The target is a bacterial STAS domain-containing protein.

Target sequence: MKALSYGEITDGGLSVFQSVARLDDDNRLVLTFEGAIRIDNPYRYLSSYLDELARVLPQHPITSTVMDFVKMRFCNSNGFYVIMDIVDAVYNLVPGRVTVRRILDDDWQHETLPILLNLNEEHVAARTTFEDVKET

Starting minibinder: MSAERLRRLRQVEAQLRALLDRIEAALEDGDPTPEERAKLEAKRDDAAQFFDDVTAVLAAAERRDDRGGGRRDGRRR

Predicted complex (target, then binder):
């Protein structure tokens, strides 16, 4: 698995959120989200990650995507906007099917991710499948 | 804010409204147990806060564009 890009938010010197873009041996993009976004301006930390994703994603022969939200614990509305931009970049720049991993019993993820992913749009819905994972 | 992002946020606002309507219907018509009610009320509170935040962002963006077609060209990104 090859690292393509990495975004991180620190608060008080501690890593509180990260997103990692990796390319596996099957030309599958694996995009992970972990932690919590509670700060007022997550773009301060993540704008360069967004810029790098827009630059590097078209340079690779990516054929499908996994978006993994299993370790995403919380997101304020400003965090939602930055994650929405990351997700939109993938749907706009990367072809193929998108598998979204989420916690089976996490009501927030089940209600919010369809909104974040824009599943009311047919071109998004047609490409997207959910993989529900039991929390361990 | 770009026109594409404004359209996207209007879609988010509409979907949050629909989510709130579904939660309220479940609270009123679904006869939830006390535990189910507590979970639905927490979801409603979270969704309502998010809806209010998105609505405020959209209202602020519309005020900035209200009188000035093209006015945005001079703003920094």
């Amino acid at each position: 698995m090859k690292a393509l890009s990495y975004g991180e938010i620190t608060d008080g010197g501690l890593s509180v959120f990260q997103s990692v873009a990796r390319l596996d041996d099957d030309n599958r993009l694996v995009l992970t989200f972990e932690g919590a976004i509670r700060i007022d301006n997550p773009y301060r930390y993540l704008s360069s990650y967004l810029d790098e994703l827009a630059r590097v994603l078209p340079q690779h022969p990516i054929t499908s995507t996994v978006m993994d939200f299993v370790k995403m614990r919380f997101c304020n509305s400003n965090g939602f906007y930055v994650i929405m931009d990351i997700v939109d970049a993938v749907y706009n720049l990367v072809p193929g099917r998108v598998t979204v991993r989420r916690i089976l019993d996490d009501d927030w993820q089940h209600e919010t991710l369809p909104i974040l992913l824009n599943l009311n749009e047919e071109h998004v819905a047609a490409r997207t499948t959910f993989e529900d994972v039991k929390e361990t | 804010m770009s026109a594409e992002r404004l359209r996207r946020l209007r879609q988010v606002e509409a979907q949050l409204r629909a989510l709130l309507d579904r939660i309220e219907a479940a609270l009123e018509d679904g006869d939830p147990t006390p535990e189910e009610r507590a979970k639905l009320e927490a979801k409603r509170d979270d969704a309502a806060q998010f809806f209010d935040d998105v609505t405020a962002v959209l209202a602020a963006a519309e005020r900035r564009d209200d009188r000035g077609g093209g006015r945005r060209d001079g703003r920094r990104r």

All structures and effects on binding here are computed estimates, and none has been measured.

## Round 1

Compared with the starting design, the binder carrying phenylalanine in place of Arg5 and asparagine in place of Arg8 shows a predicted loss of affinity. On the binder's first helix, Arg5 hydrogen-bonds to target Tyr43 and pairs with Asp85, while Arg8 pairs with target Asp88 and hydrogen-bonds to the Leu116 backbone. The variant has no reliable pose, plausibly because neutral side chains cannot keep those salt bridges.

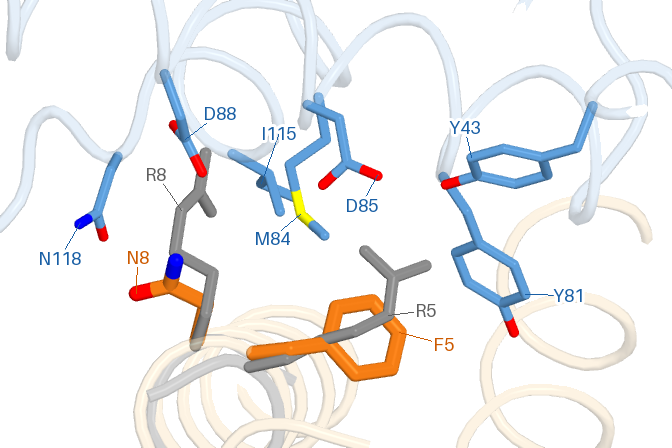
Asn8 and Phe5 on the earlier pose near target Tyr43, Asp85 and Asp88, with old side chains gray, new ones orange and target residues blue. Dashes in these pictures mark polar contacts in a single prediction; only those that persist from model to model count as bonds in the text.

## Round 2

With aspartate in place of Glu4, glutamate in place of Arg8, threonine in place of Arg22 and alanine in place of Val54, the binder's predicted grip loosens. No clear pose emerges. Glu8 would face target Asp88 with a like charge, and Thr22 cannot keep the salt bridge to target Glu111; either could contribute.

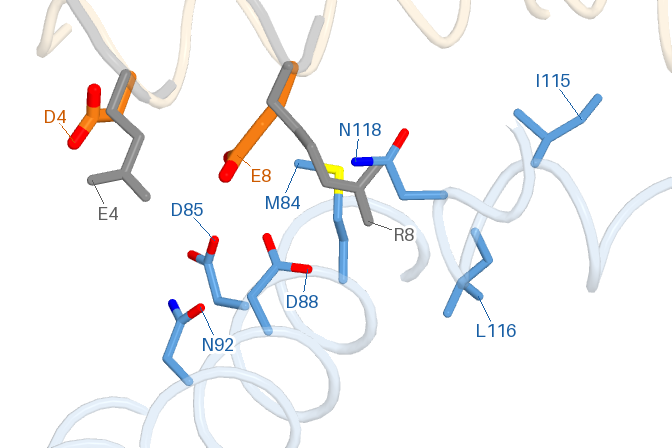
Glu8 and Asp4 on the earlier pose near target Asp85, Asp88 and Asn92.

## Round 3

Leucine in place of both Arg8 and Val54 is expected to lower affinity. Binder Val54, on the second helix, only grazes target Tyr81. Leu8 might pack against target Met84, but it offers neither charge nor side-chain hydrogen bonds, and the model cannot place this variant with confidence.

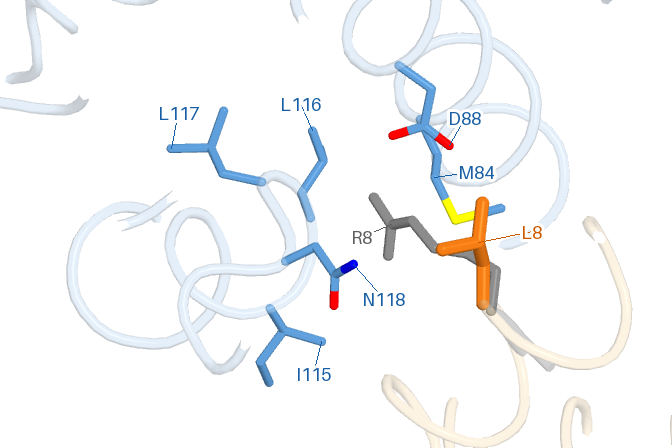
Leu8 on the earlier pose near target Met84, Asp88 and Leu116.

## Round 4

Consider arginine in place of Gln11 and tryptophan in place of Arg75. Predicted affinity is greatly raised. Binder Gln11 hardly reaches target Glu121, whereas the longer, positive Arg11 packs against it and forms a salt bridge. Binder loop position 75 makes no lasting contact either way, so Arg11 is the likelier cause, though it is not tested alone. Both swaps carry forward.

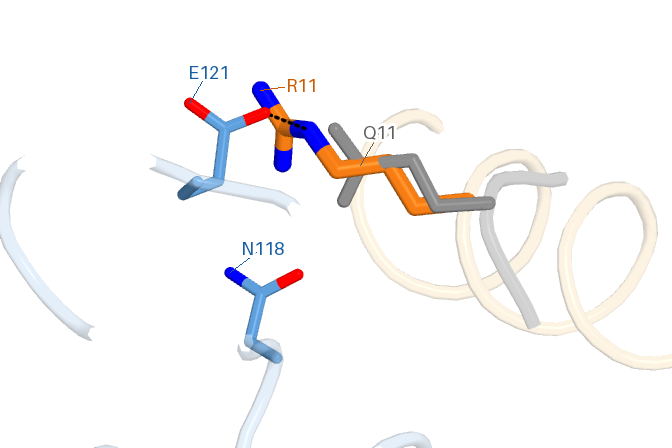
Arginine in place of Gln11, with target Asn118 and Glu121.

## Round 5

Against the best design so far, the binder with methionine in place of Arg5, proline in place of Arg8, lysine in place of Arg11 and tryptophan in place of Leu19 shows a large predicted loss of affinity. The pose shifts, and salt bridges to target Asp85, Asp88 and Glu121 vanish. Proline may also distort the helix. Trp19 gains contacts with target Asp107 and Trp108, apparently too little to compensate.

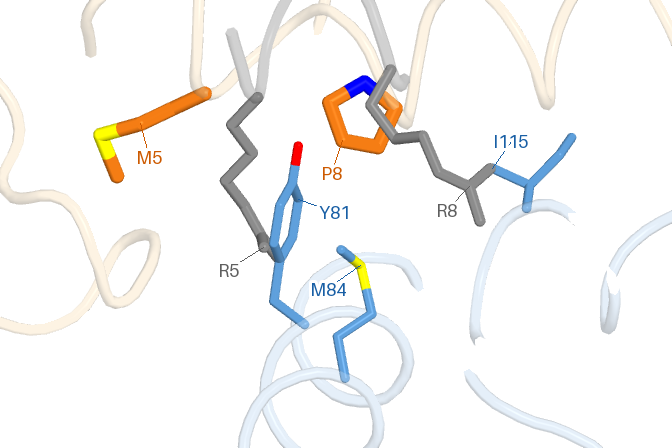
Pro8 and Met5 near target Tyr81, Met84 and Ile115, with the old binder laid onto the new pose.

## Round 6

With lysine in place of Arg8 and methionine in place of Arg22, the modelled grip loosens sharply and the pose becomes uncertain. Lysine keeps the charge but lacks arginine's broad guanidinium group, which reaches both target Asp88 and the backbone of Ile115 and Leu116. Met22 also gives up the bridge to target Glu111, so charge at position 8 is not tested cleanly.

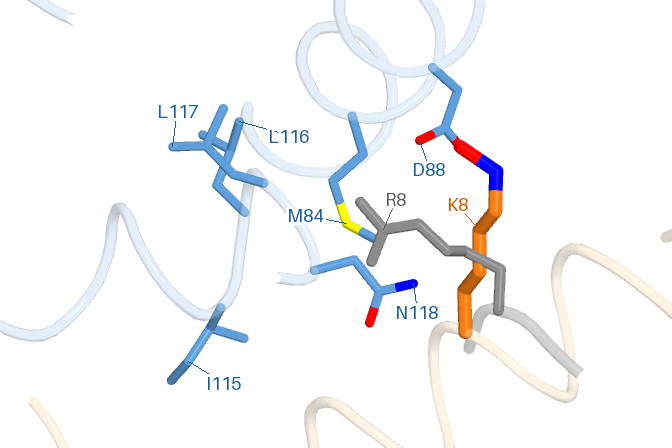
Lysine in place of Arg8, with target Asp88, Ile115 and Leu116.

## Round 7

Glutamate in place of Gln15, arginine in place of Lys39, leucine in place of Lys43 and aspartate in place of Val57 are together expected to raise affinity. Binder Glu15 still packs on target Ile115 and now hydrogen-bonds to Asn120. Leu43 trades salt bridges with target Asp107 and Glu111 for packing on Trp108, while Arg39 takes over the Asp107 bridge. Asp57 turns a glancing contact with target Tyr81 into a hydrogen bond. All four carry forward, their separate shares unknown.

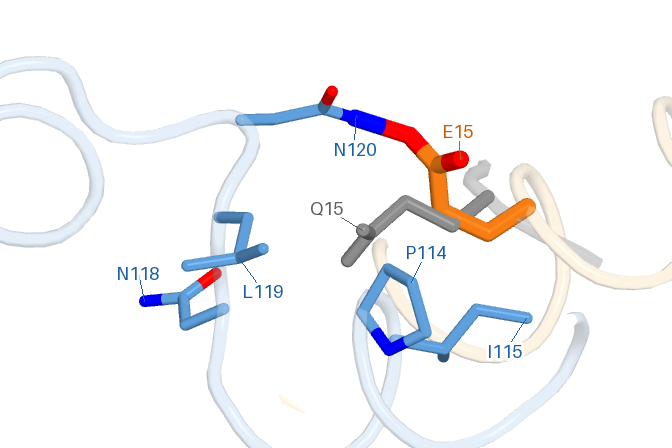
Glutamate in place of Gln15, with target Ile115, Asn118 and Asn120.

## Round 8

Consider phenylalanine in place of Glu15 and tryptophan in place of Asp57. Predicted affinity is greatly lowered, with no dependable pose. Both swaps replace a carboxylate with a bulky ring, probably sacrificing the hydrogen bonds to target Asn120 and Tyr81.

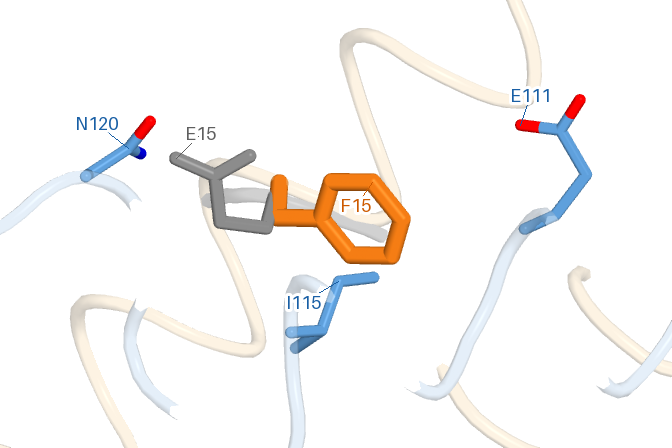
Phe15 on the earlier pose near target Glu111, Ile115 and Asn120.

## Round 9

The binder carrying lysine in place of Glu15 and alanine in place of Leu16 shows a steep predicted loss of affinity. Both original residues rest on target Ile115. The new pose is unresolved, but alanine presumably covers less of that hydrophobic side chain, and lysine cannot accept a hydrogen bond from target Asn120.

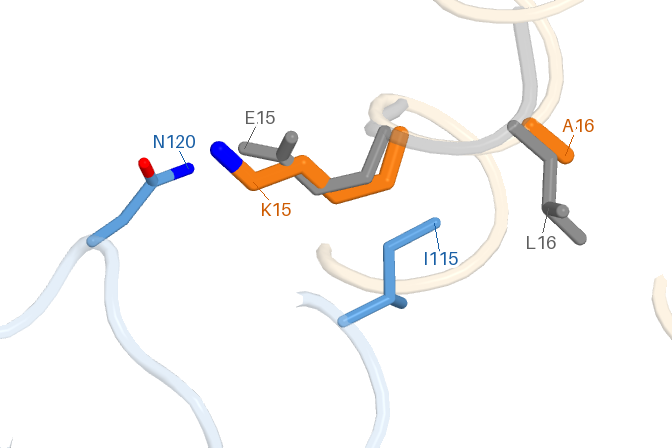
Lys15 and Ala16 on the earlier pose near target Ile115 and Asn120.

## Round 10

With asparagine in place of Arg8 and leucine in place of Glu15, the computed grip loosens. Asn8 keeps contact with target Met84 but loses the Asp88 bridge and the backbone hydrogen bonds. Leu15 keeps target Ile115 but loses Asn120. Packing alone seems a poor substitute for these polar contacts.

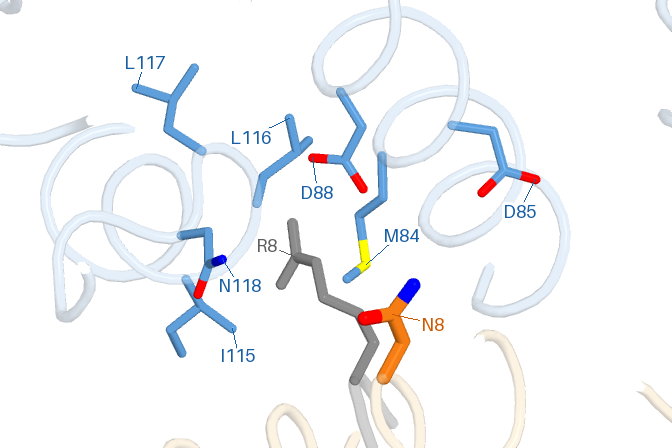
Asparagine in place of Arg8, with target Met84, Asp88 and Leu116.

## Round 11

Aspartate in place of Gly74 is expected to leave affinity about intact. This binder loop position has no steady partner before or after. Binder Arg8 loses its hydrogen bond to the target Ile115 backbone, at little apparent cost. The swap is not kept.

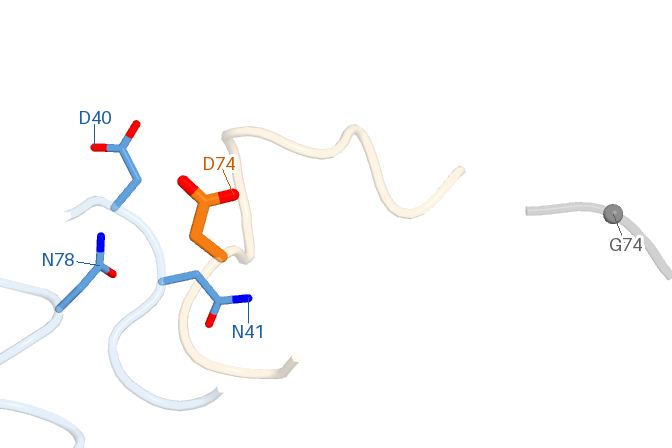
Asp74 with target Asp40, Asn41 and Asn78, the old binder laid onto the new pose.

## Round 12

Consider glycine in place of Arg8, phenylalanine in place of Val12, leucine in place of Phe50 and lysine in place of Asp53. Predicted affinity falls far below that of the best design so far. Phe12 extends its packing to target Tyr81 and Met84, Lys53 hydrogen-bonds to target Asn78, and Leu50 loses touch with target Trp108. Gly8 forfeits all of the arginine's contacts and may weaken the helix, making it a likely culprit.

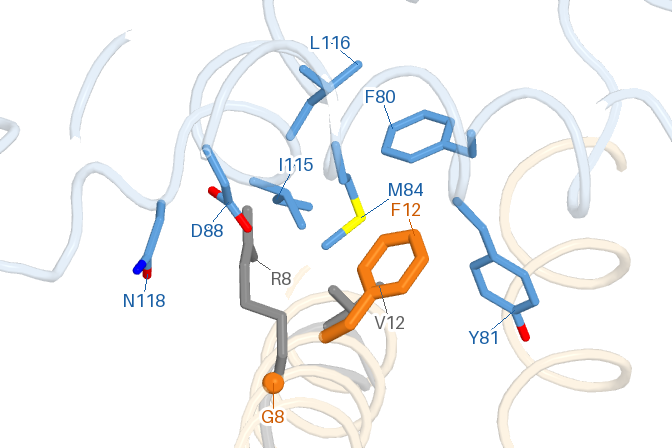
Phe12 and Gly8 with target Phe80, Met84, Asp88 and Ile115.

## Round 13

The binder carrying glutamine in place of Val12 and arginine in place of Leu43 shows a large predicted loss of affinity. Val12 sits against target Phe80 and Ile115, and Leu43 against target Trp108. Polar groups probably suit these greasy surfaces poorly, though no trustworthy pose is available to check.

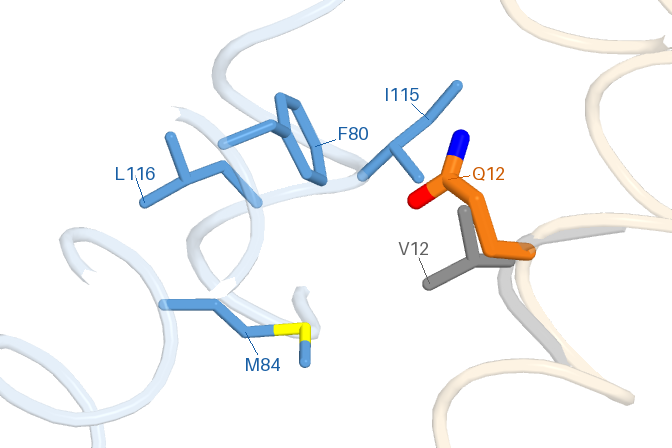
Gln12 on the earlier pose near target Phe80, Met84 and Ile115.

## Round 14

With glutamine in place of Arg10, the predicted grip neither tightens nor loosens appreciably. Neither side chain holds onto the target, which suggests that the first helix's arginines matter where they have partners. Arg10 stays.

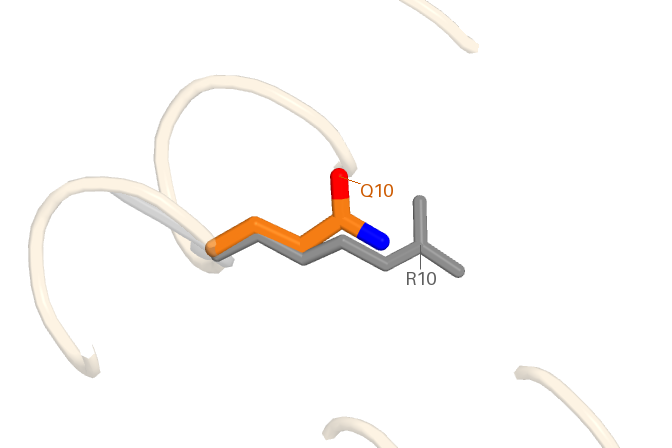
Glutamine in place of Arg10, with no target residue close enough to draw.

## Round 15

Alanine in place of Glu15 and isoleucine in place of Val54 are expected to lower affinity greatly. Ala15 loses the hydrogen bond to target Asn120 and only brushes Ile115. Ile54, although larger than valine, loses its packing on target Tyr81. Both helices thus appear to fit less snugly.

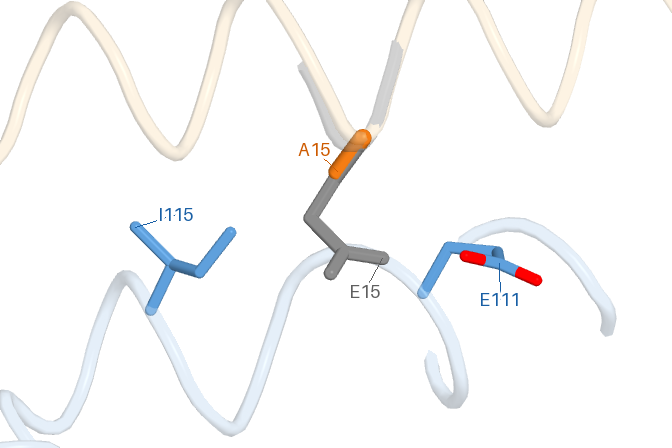
Ala15 near target Glu111 and Ile115, with the old binder laid onto the new pose.

## Round 16

Consider isoleucine in place of Leu9 and histidine in place of Glu15. Predicted affinity is neither clearly raised nor lowered. Ile9 packs on target Tyr81 as leucine does. His15 keeps target Ile115 and exchanges the Asn120 hydrogen bond for bonds to Glu111, so another polar partner may serve equally well. Neither swap is kept.

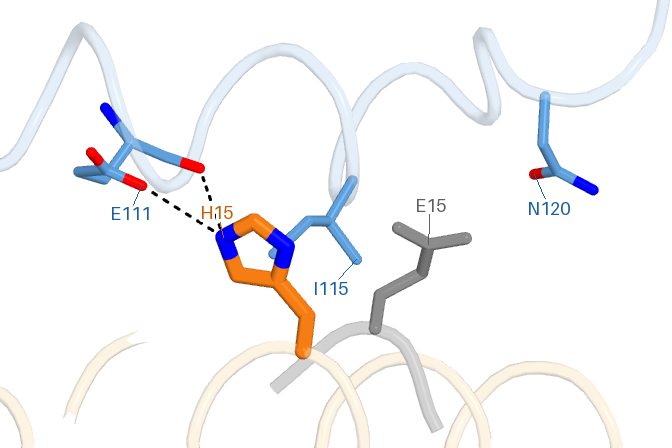
Histidine in place of Glu15, with target Glu111, Ile115 and Asn120.

## Round 17

Compared with the best design so far, the binder carrying leucine in place of Phe50 shows a predicted gain in affinity. Leu50 keeps target Ser77 and Phe80 but gives up Trp108, while binder Leu43 gains contact with target Glu111. The smaller side chain may let the second helix settle better, though the contacts do not establish this. The swap carries forward, and its success alone suggests that the other swaps caused round 12's loss.

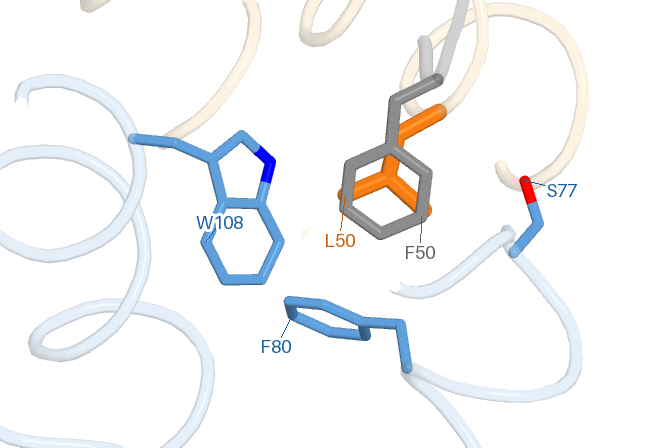
Leucine in place of Phe50, with target Ser77, Phe80 and Trp108.

## Round 18

With isoleucine in place of Leu9, threonine in place of Arg11, arginine in place of Leu19 and glutamate in place of Asp46, the modelled grip loosens. The pose shifts: Ile9 adds target Met84, Arg19 hydrogen-bonds to target Thr112, and position 46 moves from target Trp108 to Phe74. Thr11 cannot bridge to target Glu121, and the links to Asp107 and Asn120 also break, losses that probably outweigh the new contacts.

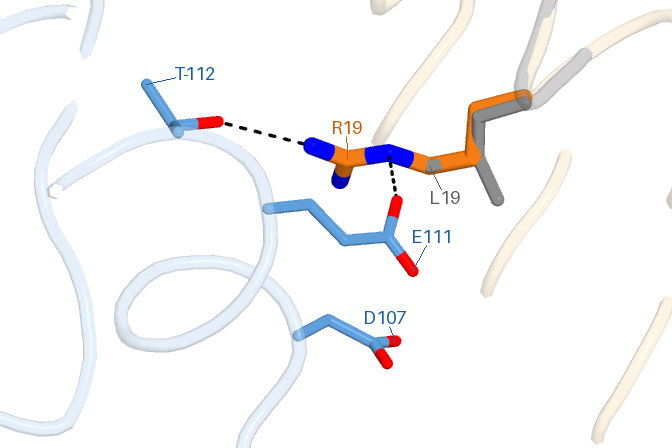
Arg19 near target Asp107, Glu111 and Thr112, with the old binder laid onto the new pose.

## Round 19

Phenylalanine in place of Leu9 and asparagine in place of Ala47 are expected to raise affinity. The broader Phe9 covers target Met84 as well as Tyr81. Binder Ala47 has no steady contact, whereas Asn47 reaches target Thr112 and hydrogen-bonds to it. Binder Arg39 also gains a salt bridge to target Asp105. Either swap may contribute, and both are kept.

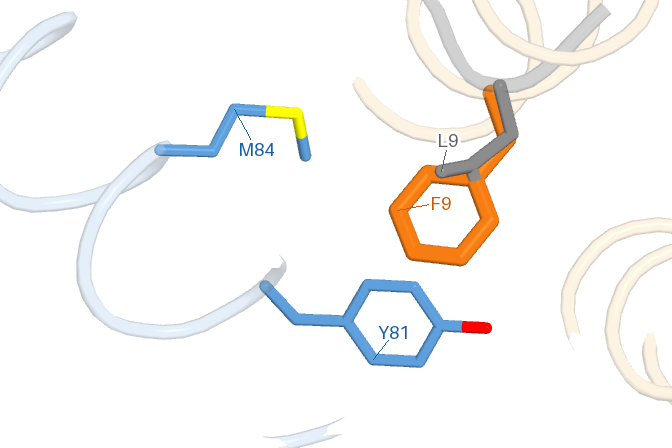
Phenylalanine in place of Leu9, with target Tyr81 and Met84.

## What the predictions favor

The round 19 design is the best overall, with a confidently modelled interface and far higher predicted affinity than the start.

Final sequence: MSAERLRRFRRVEAELRALLDRIEAALEDGDPTPEERARLEALRDDNAQLFDDVTADLAAAERRDDRGGGRRDGWRR

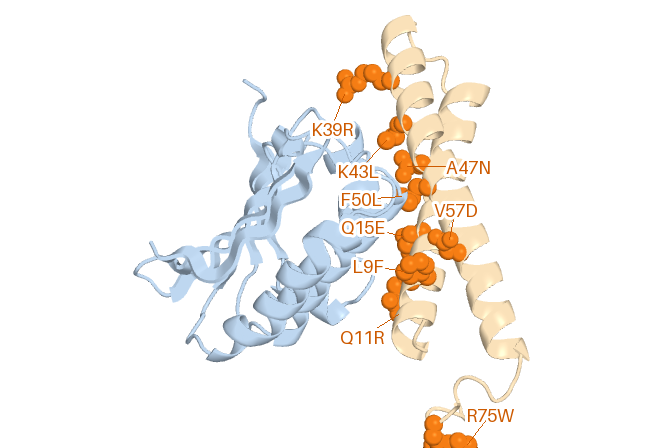
The final complex, with the target pale blue, the binder pale orange and side chains that differ from the start as orange spheres.

The predictions favor hydrophobic packing ringed by well-placed charges. Binder Phe9, Val12, Leu16, Leu19 and Leu50 cover target Phe80, Tyr81, Met84 and Ile115. Bigger is not always better here, since leucine outperforms phenylalanine at position 50.

The target's acidic residues favor arginines: binder position 5 for Asp85, 8 for Asp88, 11 for Glu121, 22 for Glu111 and 39 for Asp105 and Asp107. Every variant lacking Arg8 has lower predicted affinity, although each carries other swaps too. Hydrogen bonds complete the fit, joining binder Glu15 to target Asn120, Asn47 to Thr112, Asp53 to Ser77 and Asp57 to Tyr81. Histidine also appears tolerated at 15.

The predictions argue against removing the paired arginines, putting a polar residue at binder position 12, or using a nonpolar residue or lysine at 15. Single swaps at binder positions 10 and 74, which lack steady target contacts, change little.